# Mutating a nanobody against a DUF262 domain-containing protein

The target is a DUF262 domain-containing protein from a Spirochaetota bacterium.

Target sequence: MSQNKQLNRIKWKYVQKVNIPTNVKNFLWDEDTVAPLEKLILRVLQYGNFDQIKYIYSTYPEETTDIINRYSDIRRGVKFWIVYWNKLHGHKYH

Starting nanobody, numbered sequentially along the chain: DVQLVESGGGVVQPGGSLRLSCVASGYTGGIKVTGWYRQAPGKEREKVAHIPDGNNTLYADSAKGRFTISRDESKNTVYLQMNSLRPEDTAAYYCRAIDTYRLETYWGQGTLVTVSS

Folding the sequences together gives this model.
Amino acid sequence: MSQNKQLNRIKWKYVQKVNIPTNVKNFLWDEDTVAPLEKLILRVLQYGNFDQIKYIYSTYPEETTDIINRYSDIRRGVKFWIVYWNKLHGHKYH
Amino acid sequence: DVQLVESGGGVVQPGGSLRLSCVASGYTGGIKVTGWYRQAPGKEREKVAHIPDGNNTLYADSAKGRFTISRDESKNTVYLQMNSLRPEDTAAYYCRAIDTYRLETYWGQGTLVTVSS
Repeated sequence: MSQNKQLNRIKWKYVQKVNIPTNVKNFLWDEDTVAPLEKLILRVLQYGNFDQIKYIYSTYPEETTDIINRYSDIRRGVKFWIVYWNKLHGHKYH
Repeated sequence: DVQLVESGGGVVQPGGSLRLSCVASGYTGGIKVTGWYRQAPGKEREKVAHIPDGNNTLYADSAKGRFTISRDESKNTVYLQMNSLRPEDTAAYYCRAIDTYRLETYWGQGTLVTVSS
């Protein structure tokens, strides 16, 4: 099962492993110190509080935005805040 | 006041190279420069390269294999080495930082890169 490279990769767009921030480590119970970036963002969007979600968006704004547009089961409040922050933060300075 | 100062932009031939630098100055408690973005005329600002912490680097598809982002912690400076430049790389390049305490974003004022024959 883990040897089927094509099957394992069709679920993750952002497959590069990144360090798991300490403040969200509990959401990555099945990883040690690193996780695929897409998995990290999904777990924070699924389980995180407002400050944790703001943190992951601020760190990975484009990836977080892409993820909310690809997954239909993101909590509506979370999706609303990411869309709102894109309008305020992503284009605030020229 | 926190300021991000980009440098290293200029005019270069296709196939040439440039090295951009971004340094954070002023009151910098908790400010971390995390990446480079660019904006060409009439287009939306796009991420080019990202280095949120010291062993993670992420690149836009248009930059992979040609651009390298790096950080010098002793100088609080982030670099973008741009090789094999193409006319479509012409843009204003901006560095981005976050305030790790307030989780707010800061942008530099930009450095212009022009790739033309």

All structures and outcomes here are computed predictions and may differ from real binding.

## H50I and R96M

Problem: The binder's H50 (CDR2) hydrogen-bonds to the backbone of target T59 and rests on target Y60, while R96 (CDR3) lies against target P61. Are H50I and R96M likely to reinforce the interaction?

Solution: No, they likely undermine it, so the parent sequence stays. The mutant has no reliable pose. Isoleucine cannot make the histidine's hydrogen bond, but either mutation could be responsible.

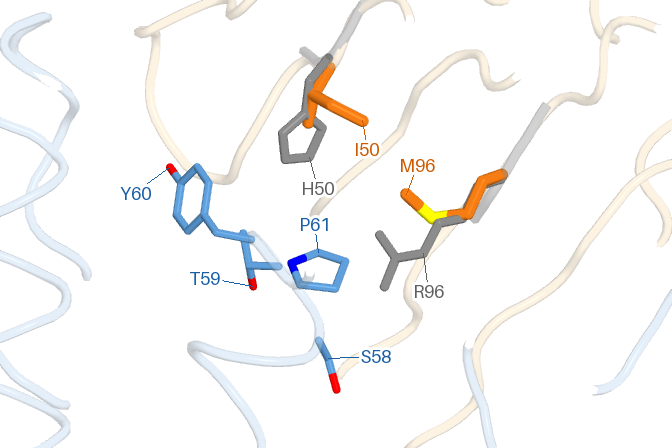
H50I and R96M near target T59, Y60 and P61, with old side chains gray, new ones orange and target residues blue. Each close-up shows one of several predicted models, with close polar atoms joined by dashes; the text goes by what most predictions agree on, which may be fewer bonds.

## D53L, N55S and R96S

Problem: In CDR2, D53 and N55 only graze target N19; R96 meets target P61. Is the D53L/N55S/R96S mutant predicted to bind worse than the parent sequence?

Solution: Yes, worse, and it is dropped. Its placement is uncertain, though removing two charges may disturb the loops.

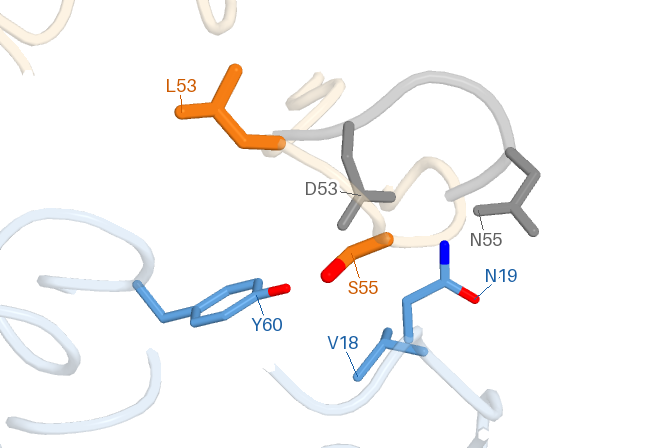
D53L and N55S beside target V18, N19 and Y60.

## D53S and N55Q

Problem: D53 and N55 lie at the fringe of target N19. Do D53S and N55Q make the nanobody a weaker predicted binder?

Solution: Yes, weaker, so neither is kept. No dependable pose emerges, and such faint original contacts do not explain the loss.

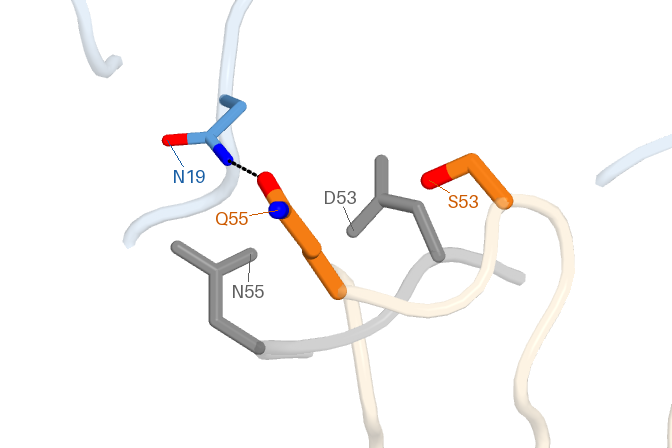
D53S and N55Q beside target N19.

## P52W and R96T

Problem: P52 (CDR2) sits against target T59 and Y60, and R96 against target P61. Are P52W and R96T predicted to harm or help the complex?

Solution: They harm it and are discarded. The mutant cannot be placed with confidence; tryptophan may be too bulky here, though R96T could also contribute.

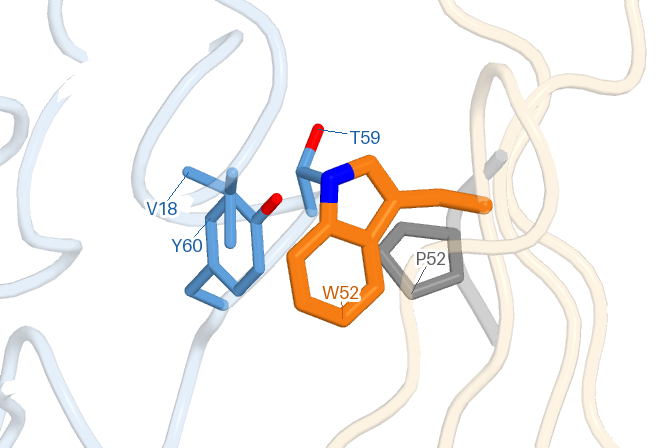
P52W near target V18, T59 and Y60.

## H50Y, T57V and L58F

Problem: In CDR2, H50 contacts target T59 and Y60, T57's backbone bonds to target Q16, and L58 touches target Q16 and Y60. Are H50Y, T57V and L58F likely to reinforce the interaction?

Solution: No, they likely leave it as is, and the parent sequence stands. Both hydrogen bonds survive. Y50 loses target Y60 while F58 adds target V18 and L37, possibly an even trade.

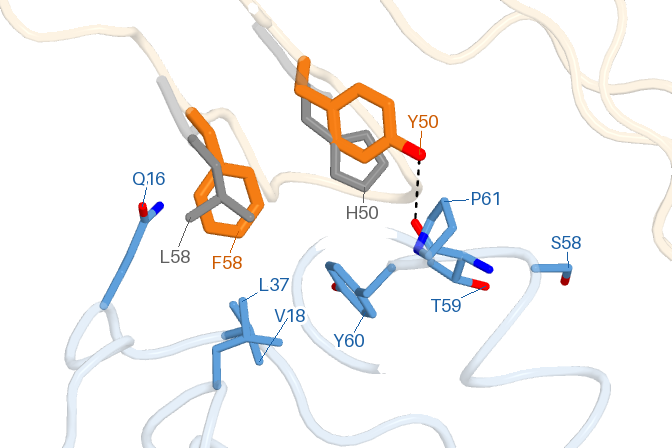
H50Y and L58F among target Q16, V18, L37, T59 and Y60.

## G54L and T105F

Problem: Neither G54 (CDR2) nor T105 (CDR3) makes a lasting target contact. Is the G54L/T105F mutant predicted to bind worse than the parent sequence?

Solution: No, better, and it becomes the parent sequence. F105 settles against target Y57, P61 and H89, while L54 still holds no contact. Burying an aromatic ring among these cyclic side chains is a plausible reason, although neither mutation is tested alone.

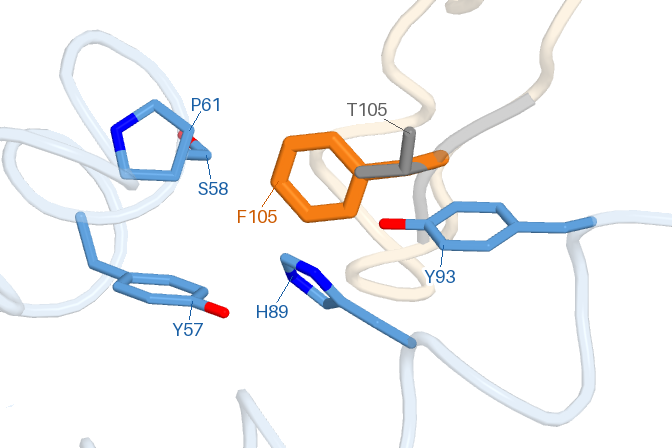
T105F near target Y57, P61 and H89.

## L58F and L103H

Problem: L58 touches target Q16, V18 and Y60, and L103 (CDR3) nestles among target K54, Y57, S58 and W85. Do L58F and L103H weaken predicted binding?

Solution: Yes, so both are dropped. F58 adds target L37, F105 reaches target S58, and binder R102 gains a backbone bond to target K54. However, H103 touches only target K54 and Y55, suggesting that polar histidine suits the aromatic patch less well than leucine.

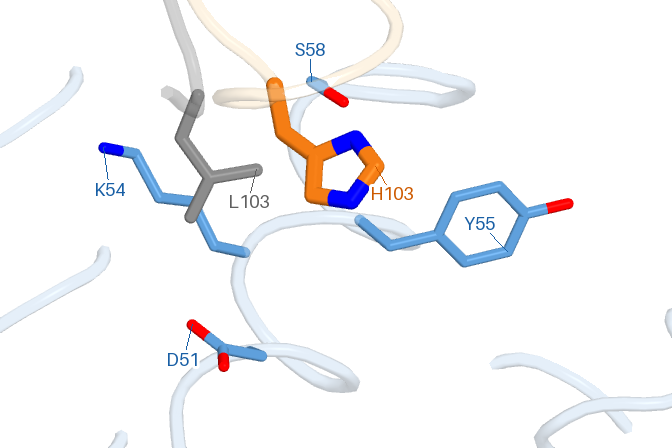
L103H near target K54, Y55 and S58.

## N55L and L58S

Problem: N55 brushes target N19, and L58 covers target Q16, V18 and Y60. Are N55L and L58S expected to harm or help the complex?

Solution: They harm it greatly and are not kept. No trustworthy pose remains. Small, polar serine probably leaves a largely hydrophobic surface uncovered, though N55L may share the blame.

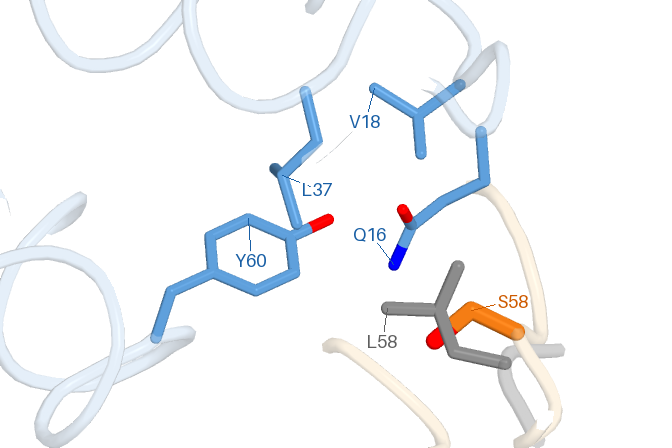
L58S near target Q16, V18, L37 and Y60.

## L103S, F105L and Y106F

Problem: In CDR3, L103 meets target K54, Y57, S58 and W85, F105 meets target Y57, P61 and H89, and Y106 has no regular partner. Are L103S, F105L and Y106F likely to reinforce the interaction?

Solution: No, they likely undermine it severely, and the parent sequence stays. The pose becomes unreliable, perhaps because two hydrophobic anchors shrink at once.

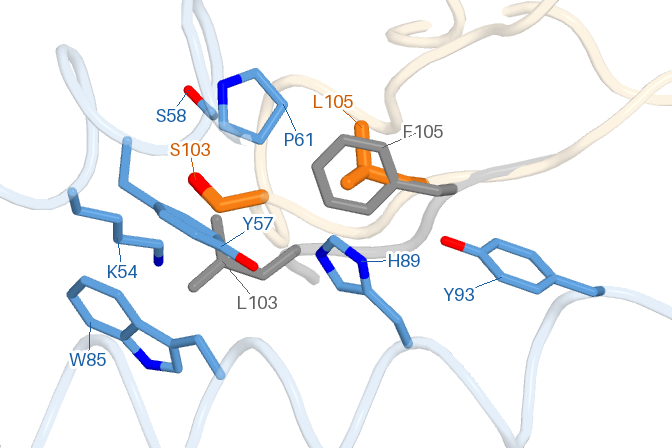
L103S and F105L near target K54, Y57, P61, W85 and H89.

## N55D and L103P

Problem: N55 skims target N19, and L103 contacts target K54, Y57, S58 and W85. Is the N55D/L103P mutant predicted to bind worse than the parent sequence?

Solution: No, they are comparable, and the parent sequence is retained. D55 remains peripheral. P103 keeps every partner but target S58, so a compact nonpolar residue seems sufficient.

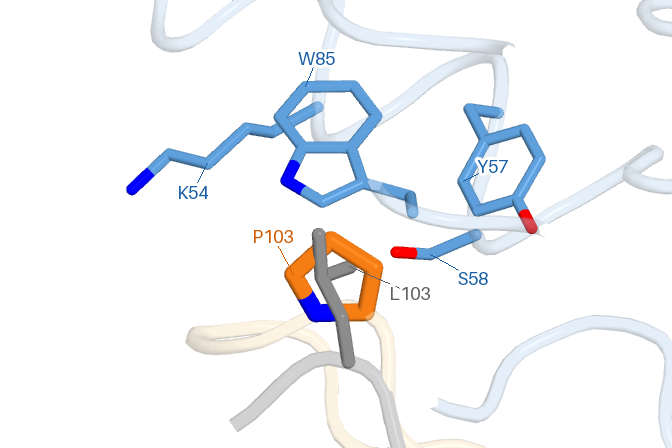
L103P among target K54, Y57, S58 and W85.

## Y59D and I98M

Problem: The binder's Y59 (CDR2) lightly touches target Q16, and I98 (CDR3) leans on target S58. Do Y59D and I98M make it a weaker predicted binder?

Solution: Yes, much weaker, so both are rejected. The mutant finds no convincing pose. These modest contacts do not explain the drop; Y59 may help support the nanobody's fold.

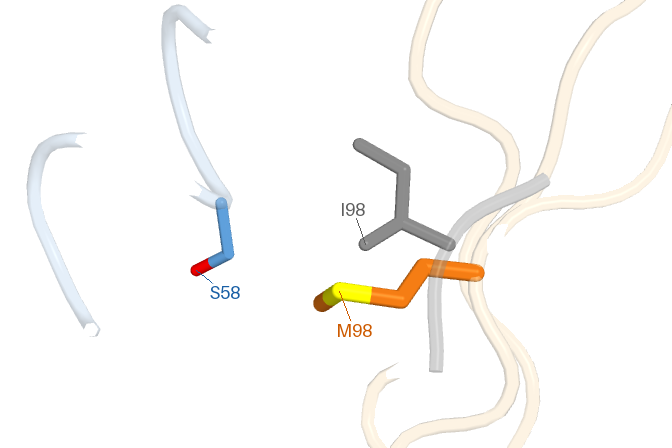
I98M beside target S58.

## P52A and I98K

Problem: P52 rests on target T59 and Y60, and I98 on target S58. Are P52A and I98K predicted to harm or help the complex?

Solution: They help greatly, giving a new parent sequence. A52 keeps only target Y60, while K98 retains target S58 and hydrogen-bonds to target T59. Binder D53 now bonds to target Y55, and L54 lies against target N19 with a backbone hydrogen bond. Removing proline may let CDR2 settle closer, though the two effects are not separated.

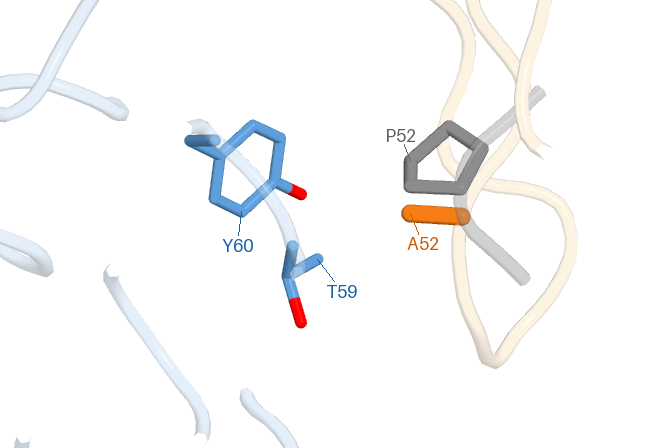
P52A beside target T59 and Y60.

## H50R and Y106V

Problem: H50 bonds to the backbone of target T59 and touches target Y60; Y106 has no stable contact. Are H50R and Y106V likely to reinforce the interaction?

Solution: No, they likely undermine it badly, and neither is kept. The placement is unresolved. Long, charged arginine may fit poorly where rings are tolerated, but Y106V could also matter.

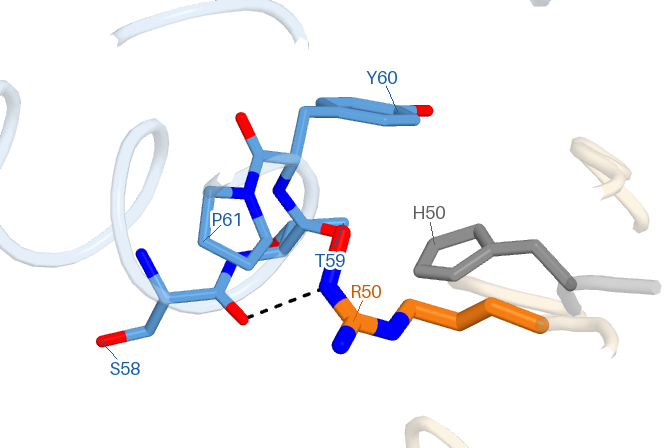
H50R near target S58, T59, Y60 and P61.

## R96L and K98F

Problem: R96 now forms a salt bridge with target E62, and K98 contacts target S58 and T59. Is the R96L/K98F mutant predicted to bind worse than the parent sequence?

Solution: Yes, far worse, and it is dropped. L96 disengages and F98 keeps only target S58. Binder E104 gains target K92, but L103 and F105 both lose target Y57, and L103 also loses target S58. Losing the charge pair probably contributes, as every mutant replacing R96 fares worse.

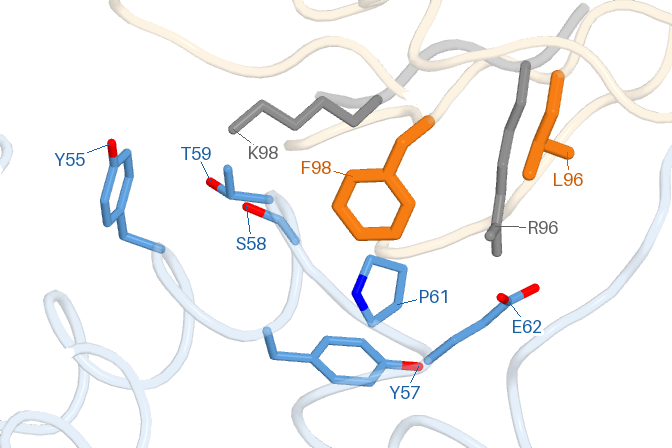
R96L and K98F near target S58, T59 and E62.

## D53Y, L54N and Y106V

Problem: D53 hydrogen-bonds to target Y55, L54 holds target N19, and Y106 lacks a steady partner. Do D53Y, L54N and Y106V weaken predicted binding?

Solution: Yes, sharply, so the parent sequence stays. Y53 and V106 make no lasting contact, and N54 hardly reaches target N19. L58 gains target E63, but H50 and K98 lose their bonds to target T59, and A52 leaves target Y60. The tip of CDR2 appears to lose its grip.

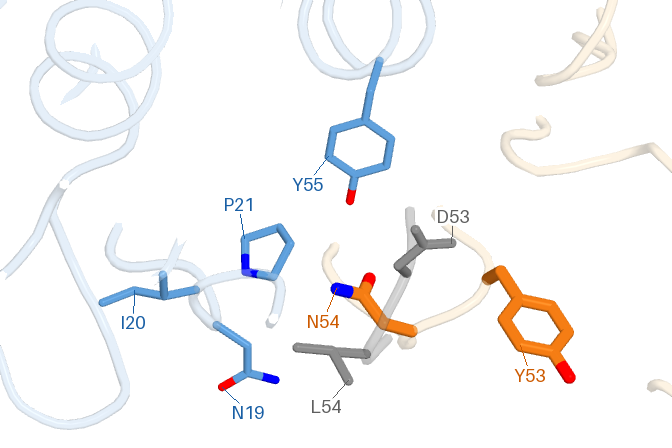
D53Y and L54N near target N19 and Y55.

## L54E, N56R and F105W

Problem: L54 and N56 (CDR2) both hydrogen-bond to target N19, N56 also touches target V18, and F105 meets target Y57, S58, P61 and H89. Are L54E, N56R and F105W expected to harm or help the complex?

Solution: They harm it severely and are discarded. No credible pose is found. Long, charged residues may disrupt the bonds to target N19, or tryptophan may crowd its site.

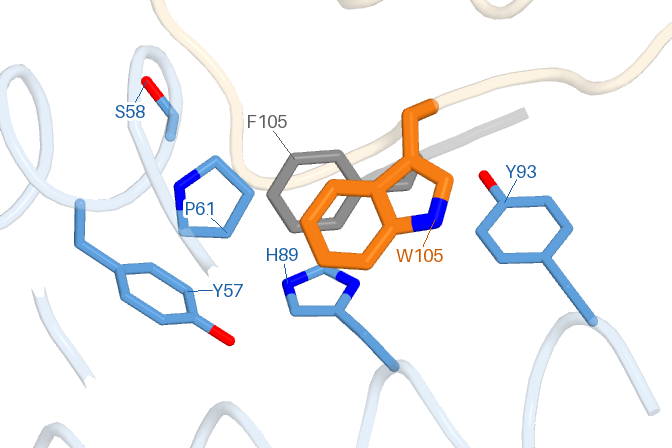
F105W near target Y57, S58, P61 and H89.

## D53E, K98I and Y101S

Problem: D53 bonds to target Y55, K98 contacts target S58 and T59, and the backbone of Y101 (CDR3) bonds to target K54. Are D53E, K98I and Y101S likely to reinforce the interaction?

Solution: Yes, they likely reinforce it, and all are kept. E53 and S101 preserve their hydrogen bonds, and I98 lies against target S58 and P61. Binder V33, L58 and T100 gain target T59, E63 and S58, respectively. H50 loses its bond to target T59, A52 loses target Y60, and F105 loses target S58. The new packing may outweigh these losses, and lysine's hydrogen bond appears dispensable.

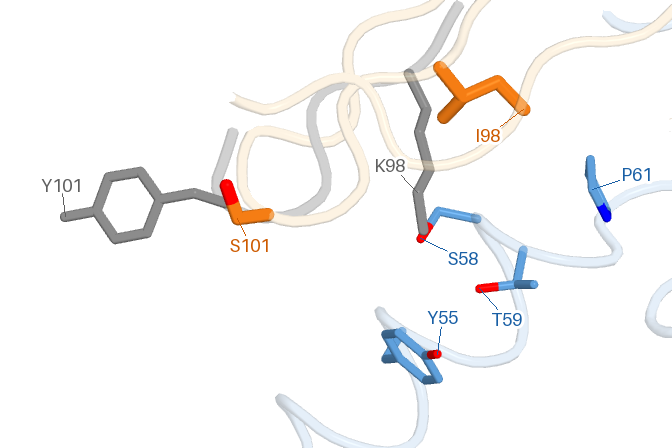
K98I and Y101S near target Y55, S58, T59 and P61.

## The resulting design

The best design is this last mutant, which has a confidently modelled interface and is predicted to bind far better than the start. It carries P52A, D53E, G54L, Y101S and T105F, with position 98 back to isoleucine.

Final sequence: DVQLVESGGGVVQPGGSLRLSCVASGYTGGIKVTGWYRQAPGKEREKVAHIAELNNTLYADSAKGRFTISRDESKNTVYLQMNSLRPEDTAAYYCRAIDTSRLEFYWGQGTLVTVSS

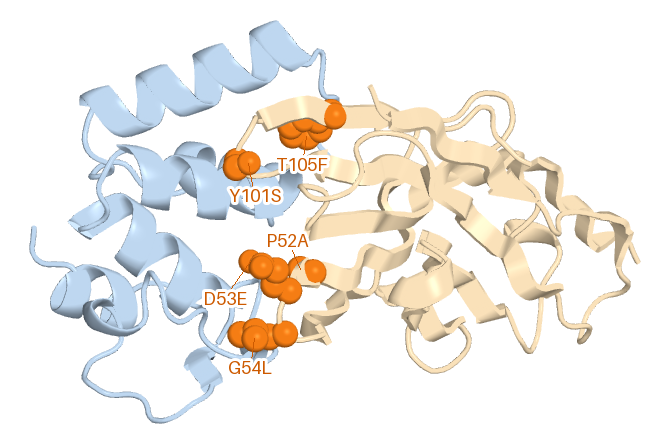
The final complex, with the target pale blue, the binder pale orange and side chains that differ from the start as orange spheres.

## What this target wants

The predictions favor nonpolar CDR3 side chains on the target's helices: leucine or proline at 103 against target Y57 and W85, phenylalanine at 105 against target P61 and H89, and isoleucine at 98 near target S58. Opposite the target's acidic E62 and E63, they favor keeping the binder's positively charged R96 and framework K47, along with framework Y37 as a hydrogen-bond partner.

In CDR2, they favor a ring at 50, a small residue at 52, an acid at 53 for target Y55, L54 and N56 for target N19, and a hydrophobic residue at 58 for target Y60. Positions 57 and 101 bond through their backbones and appear more tolerant.

Because mutations come in groups, individual effects remain inferences. The predictions nonetheless argue against replacing R96, adding bulk at 52, removing the acid at 53, putting arginine at 50 or 56, and placing polar side chains at 58 or 103.